The target is a transcriptional regulator from Acetobacteraceae.

Target sequence: MTDPVSPSRSSPTFTAAERNLIRRELGVRFGTSPRLADGIHLRTWRGGPQAGQPKLPVAVQSMVERGLMMVRPGPGPFARAFFTEAGLATLRRLAGERRGLDPAQYAHVRQELGLEKLNTEDVDAKA

Starting binder sequence: QSSEIIELMERLEKMFKDEEDRRLFRQFIRYLLEMLEDGDISEEEAIDMMYQFVNYYKYEKKRNQ

The predicted pose of the binder on its target:
Amino acid sequence: MTDPVSPSRSSPTFTAAERNLIRRELGVRFGTSPRLADGIHLRTWRGGPQAGQPKLPVAVQSMVERGLMMVRPGPGPFARAFFTEAGLATLRRLAGERRGLDPAQYAHVRQELGLEKLNTEDVDAKA
Amino acid sequence: QSSEIIELMERLEKMFKDEEDRRLFRQFIRYLLEMLEDGDISEEEAIDMMYQFVNYYKYEKKRNQ
């Protein structure tokens, strides 16, 4: 799916730092596949002068400033960062890039974005 | 060594009887293990954060009865 709007300006793309964070945070690690719907866990200062406030990586802060992510309280003791509609559209474009998100490593993300018919569904192209 | 952390993880996970709470704990543990592997937190910090998560969960359950 391409950008649903044809803005007068270029559609946003993630910066290199943002791409690095996305690949780290959305990858399968330790037998667990993150869900976009659950948001990205953020550290929360446990004590000190910022206790209870989320500690945002620079890339998350950048995406929030650009309207691509939003920080919200989530279930549990930690704030989470969620992709906005614009962020999801940008993420779909990243997944469509040749070197954006490796299909094998990020199949769960691509499925949640609605970009994969699943690998077994590729056989439907029975030409 | 991460064997102490893995054993603690397994013990604490059993305290979450609701499937959604258990799933959220696993998601949190994945994030903790990533930070440990990257060197962003120490094992002592990870253990402390696990107990903070469990204590928050117990406290919220009491408050939400």

All structures and binding effects described here are predicted by computation, and none has been measured in a laboratory.

The variant M35→Q is predicted to outperform the starting binder. Position 35, in the binder's second helix, rests against target R43 both before and after the replacement, so the contacts do not explain the gain. A polar amide may simply be a better neighbor than methionine for a charged arginine. This variant becomes the parent sequence, the best design so far and the basis for further replacements.

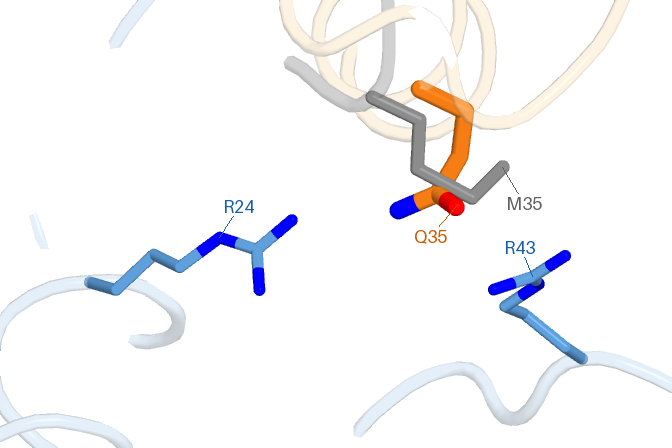
Binder replacement M35→Q beside target R24 and R43, with the old side chain in gray, the new one in orange and target residues in blue. Each close-up shows one of several predicted models, with close polar atoms joined by dashes; the text follows the consensus of the predictions, so the two can differ.

Against this target, R30→A/Y31→M/E34→F is computed to be unfavorable. In helix 2 of the parent sequence, R30 hydrogen-bonds to the backbone of target G27, Y31 to the backbone of target L42 and R43, and E34 forms salt bridges with target R24 and R29. None of the new side chains can supply these bonds, but the variant has no reliable modelled placement, and the loss cannot be assigned to any one replacement. The parent sequence stands.

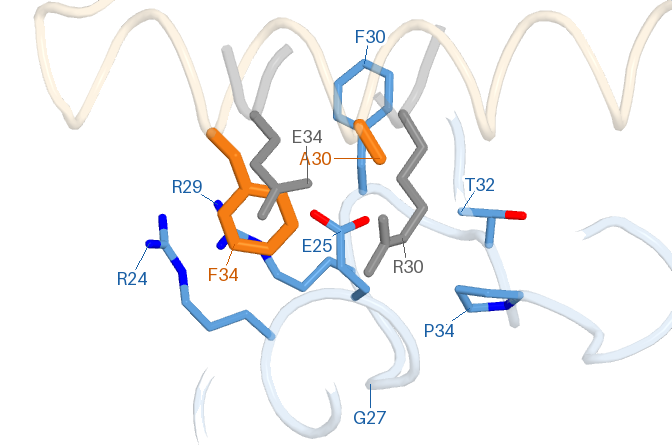
R30→A and E34→F with nearby target residues, including R24, G27, R29 and T32.

The expected effect of I29→V on affinity is detrimental. Binder I29, in helix 2, makes no persistent contact with the target, yet shortening it by one carbon leaves the binding arrangement uncertain. The interface contacts offer no explanation, though isoleucine may help support the binder's own fold. I29 is retained.

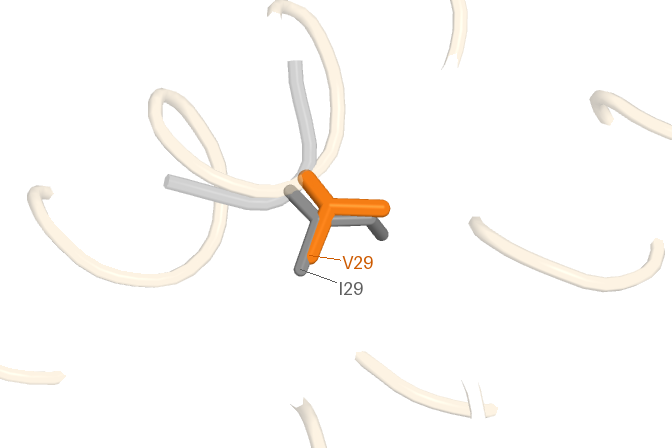
I29→V, with no target residue near enough to be shown.

The variant Y56→E is predicted to underperform the parent sequence. Binder Y56, in helix 3, lies against G76 and P77 in a target loop, whereas the glutamate variant cannot be placed with confidence. Glycine and proline offer a ring somewhere to rest but no positive charge for a carboxylate, which may account for the loss. The replacement is dropped.

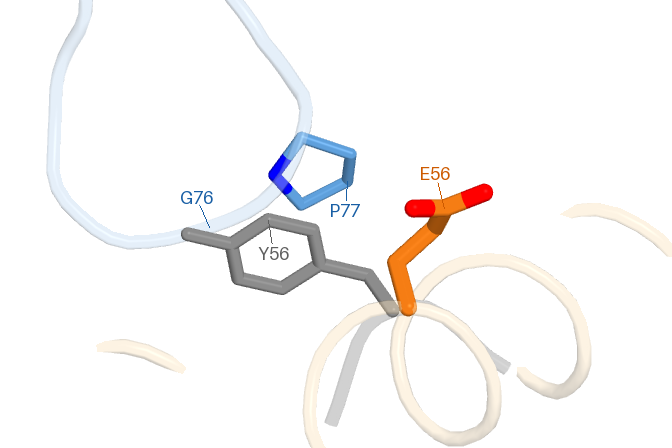
Y56→E beside target G76 and P77.

For binding to the target, R26→I/E34→A is modelled as favorable. Binder position 26, in helix 2, only grazes target T32 with either side chain. Alanine at 34 gives up salt bridges to target R24 and R29 but still touches the latter, and it removes a negative charge close to target E25. Binder D38 now pairs with target R29, while binder Y31 and Q35 lose contacts with target R43. Relief of charge repulsion is a plausible benefit, although neither replacement is tested alone. Both are carried forward.

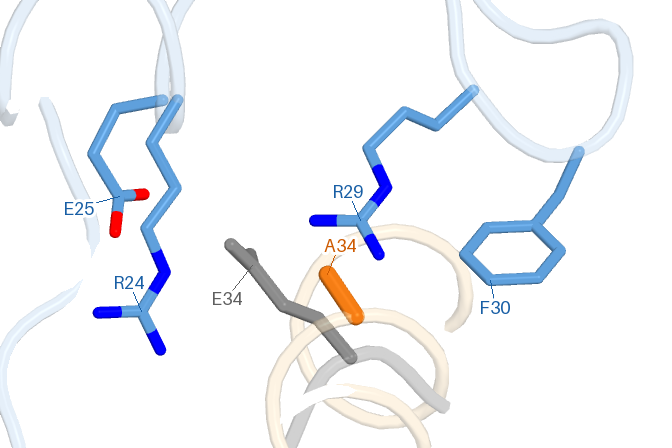
E34→A among target R24, E25, R29 and F30.

The predicted effect of Y31→L/M49→V on affinity is strongly detrimental. In the parent sequence, Y31 sits against target H41, and M49, in helix 3, just brushes target F78. No dependable complex emerges for the variant. Leucine lacks tyrosine's ring and hydroxyl, and valine has less reach than methionine, so either could contribute. Neither is kept.

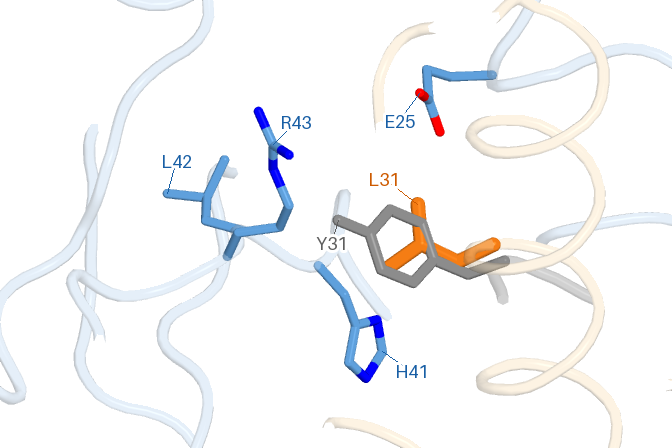
Y31→L with target E25, H41, L42 and R43.

The variant A34→F is computed to fall far below the parent sequence. Alanine touches target R29, while phenylalanine also reaches target R24 and F30. Around it, however, binder Q27 loses its hydrogen bond to the backbone of target S33, binder R30 leaves target T32, and binder D38 no longer lies against target R24. The bulky ring appears to make its contacts at the expense of its neighbors' fit. Alanine stays.

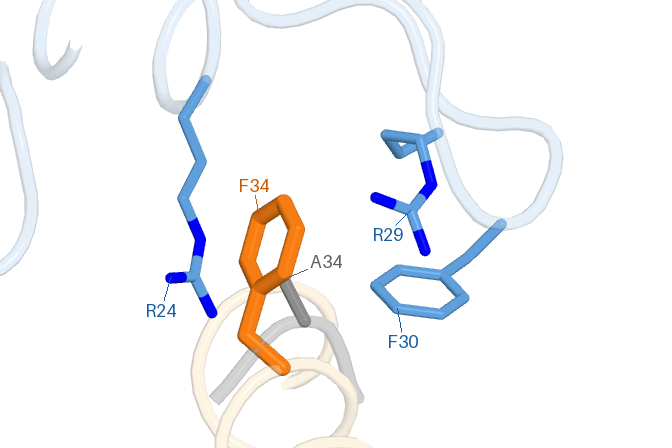
A34→F beside target R24, R29 and F30.

Against this target, R23→K/F28→Y is predicted to be highly unfavorable. In helix 2, binder R23 forms a salt bridge with target D38 and lies along target R35 despite their like charges, while binder F28 nestles against target H41 and F78. Both replacements look conservative, yet the variant has no well-defined binding position. Lysine may not reproduce arginine's flat, branched end, or the added hydroxyl may fit poorly between the target's rings. The pair is discarded.

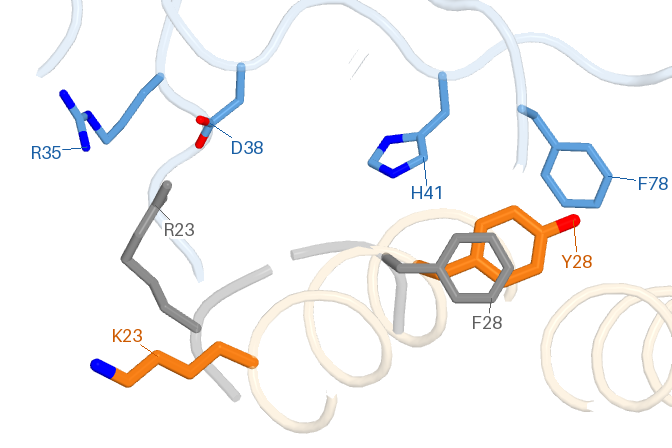
R23→K and F28→Y with target R35, D38, H41 and F78.

The computed effect of E37→V/D38→A on affinity is detrimental. Near the end of helix 2, valine preserves the contact that E37 makes with target F30 but not its salt bridge to target R29. Alanine forfeits the salt bridges from binder D38 to target R24 and R29, and binder D40 also loses its pairing with target R24. Added packing from helix 3 does not appear to compensate for stripping acidic partners from these arginines. The parent sequence is unchanged.

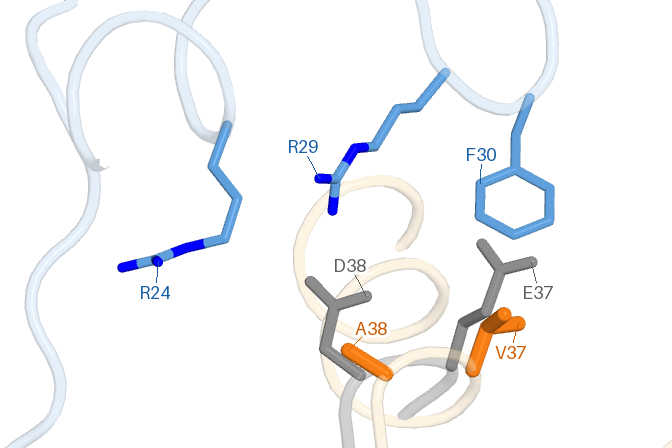
E37→V and D38→A near target R24, R29 and F30.

The variant Y31→M/D40→E is predicted to underperform the parent sequence by a wide margin. Methionine still touches target H41. In the binder's loop, E40 keeps both the salt bridge to target R24 and the hydrogen bond from its own backbone to target R43. Contacts shift elsewhere, with binder L24 moving from target P75 to target D38 and binder Q27 losing its bond to target S33. The edited positions' own contacts do not explain so large a loss, and neither replacement is adopted.

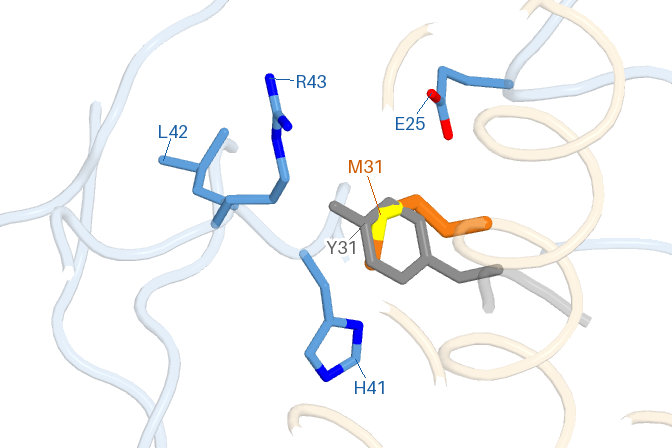
Y31→M beside target E25, H41, L42 and R43.

For binding to the target, R23→Q/E45→M is computed to be strongly unfavorable. In the parent sequence, R23 pairs with target D38, while E45, in helix 3, forms a salt bridge with target R43 and rests against target R46. Both new side chains are neutral, and the variant cannot be positioned reliably. Losing the two charge pairs is a plausible cause, though their contributions cannot be separated. R23 and E45 stay in the binder.

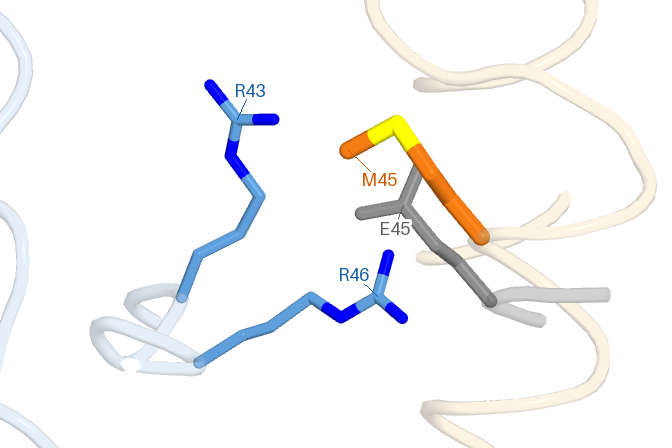
E45→M beside target R43 and R46.

The expected effect of Q27→S/M49→Y on affinity is beneficial. Serine, in helix 2, exchanges glutamine's hydrogen bond to the backbone of target S33 for one to target H41. Where M49 hardly reaches target F78, tyrosine lies against both F78 and R43 of the target and hydrogen-bonds to the backbone of target T44. Binder Y31 gains packing with target E25 and R43, and binder Q35 gains a hydrogen bond to that arginine. Together the replacements seem to improve the fit along target H41 to T44, and both enter the parent sequence.

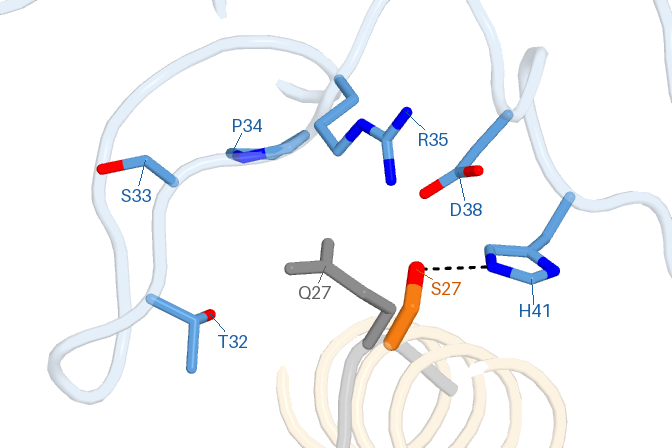
Q27→S with surrounding target residues, including S33, D38 and H41.

The variant Y31→M is predicted to underperform the parent sequence. Tyrosine now fits against target E25, H41, L42 and R43 and hydrogen-bonds to the backbone of that arginine, whereas methionine keeps only the contact with target H41. Binder F53 also loses touch with target P77. Because the replacement is isolated, it supports the inference that this site prefers a broad ring with a hydrogen-bonding tip. Y31 remains.

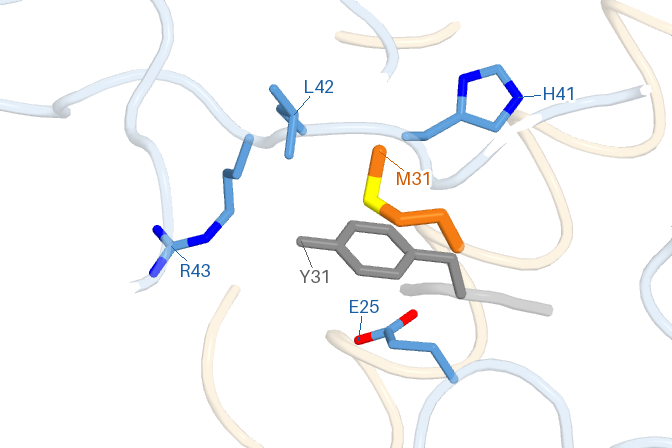
Y31→M among target E25, H41, L42 and R43.

Against this target, A34→F/Y56→H is modelled as highly unfavorable. Phenylalanine again spreads across target R24, R29 and F30, while binder D38 loses its salt bridge to target R29 and binder Y31 parts from target E25. Histidine at 56 keeps tyrosine's contact with target G76 but not with target P77. Since A34→F alone gives a large predicted loss in an earlier parent sequence, crowding at 34 is the likelier cause. The variant is set aside.

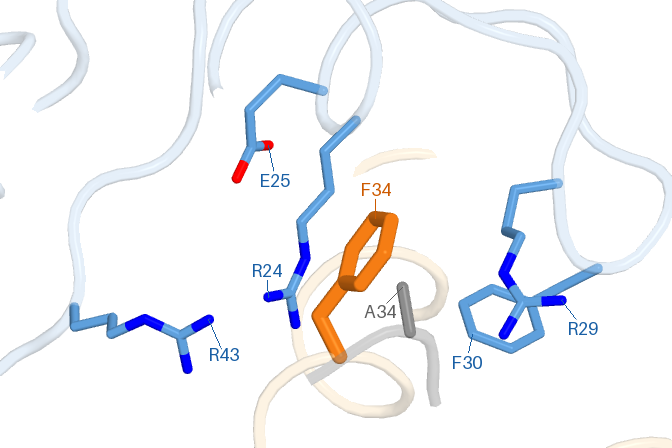
A34→F among target R24, E25, R29, F30 and R43.

The computed effect of R30→A/Q52→E/Y56→H on affinity is beneficial. Alanine at 30 rests on target T32, giving up arginine's hydrogen bonds to that residue and to the backbone of target G27. In helix 3, position 52 touches target F78 as either glutamine or glutamate, and H56 keeps the packing on target G76 and P77 while adding a hydrogen bond to the glycine's backbone. Binder Y31 gains contact with target R29, but binder A34 and E37 lose theirs. The new bond and the wider reach of Y31 may outweigh the losses, though the credit cannot be divided. All three replacements are carried forward.

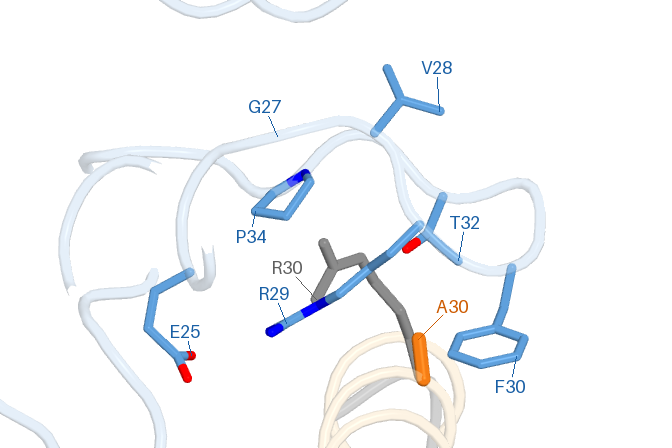
R30→A with nearby target residues, including G27, R29, T32 and P34.

The variant Y31→M, made from this new parent sequence, is predicted to underperform it. Methionine stays against target H41 and R43 but loses tyrosine's contacts with target E25, R29 and L42, along with the hydrogen bond to the backbone of target R43. Binder F53 again separates from target P77. A flexible, nonpolar chain seems unable to stand in for tyrosine here, and the replacement is rejected.

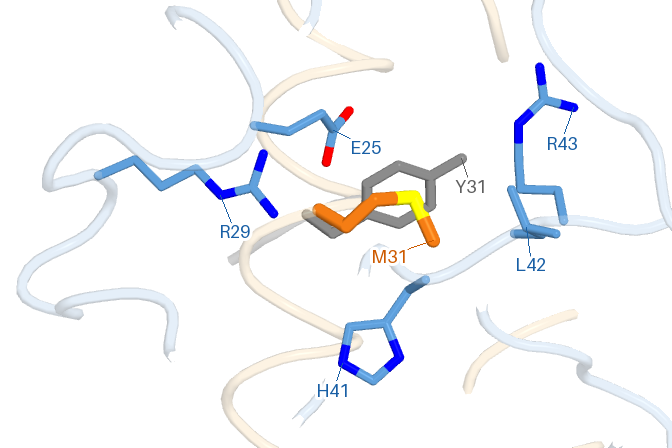
Y31→M with target E25, R29, H41, L42 and R43.

The best design overall carries R26→I/Q27→S/R30→A/E34→A/M35→Q/M49→Y/Q52→E/Y56→H. It is predicted to be far better than the starting binder, and its interface is modelled with confidence.

Final binder sequence: QSSEIIELMERLEKMFKDEEDRRLFISFIAYLLAQLEDGDISEEEAIDYMYEFVNHYKYEKKRNQ

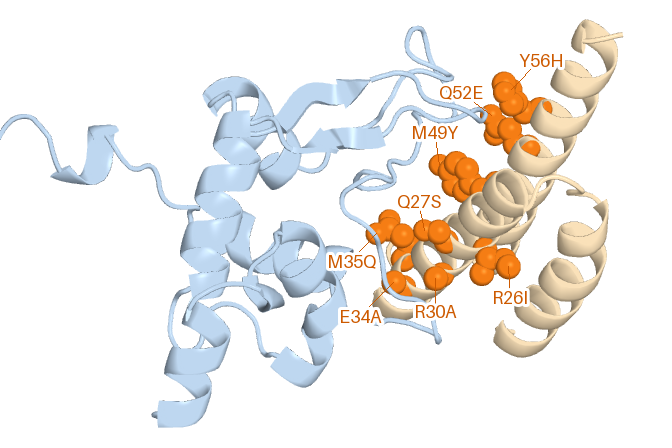
The whole final complex, with the target in pale blue, the binder in pale orange and side chains that differ from the start as orange spheres.

The predictions favor a binder that meets the target loop from H41 to T44 with aromatic rings and neutral hydrogen-bonding groups. Tyrosine at binder position 31 has the strongest support, since every variant that replaces it fares worse. Glutamine at 35 is preferred to methionine beside target R43, and serine at 27 and tyrosine at 49 are favored as a pair. Binder F28, Y49 and F53 cover target F78, while position 56 appears to suit a ring, tyrosine or histidine, against target G76 and P77.

Around these contacts, the predictions favor complementary charges, with binder D38 and D40 facing target R24 and binder R23 facing target D38. Alanine suffices at binder positions 30 and 34 in the combinations retained. The changes to avoid are a bulky ring at 34, methionine at 31, glutamate at 56, the joint removal of the charges at 37 and 38 or at 23 and 45, and the shortening of I29, even though it makes no lasting contact with the target.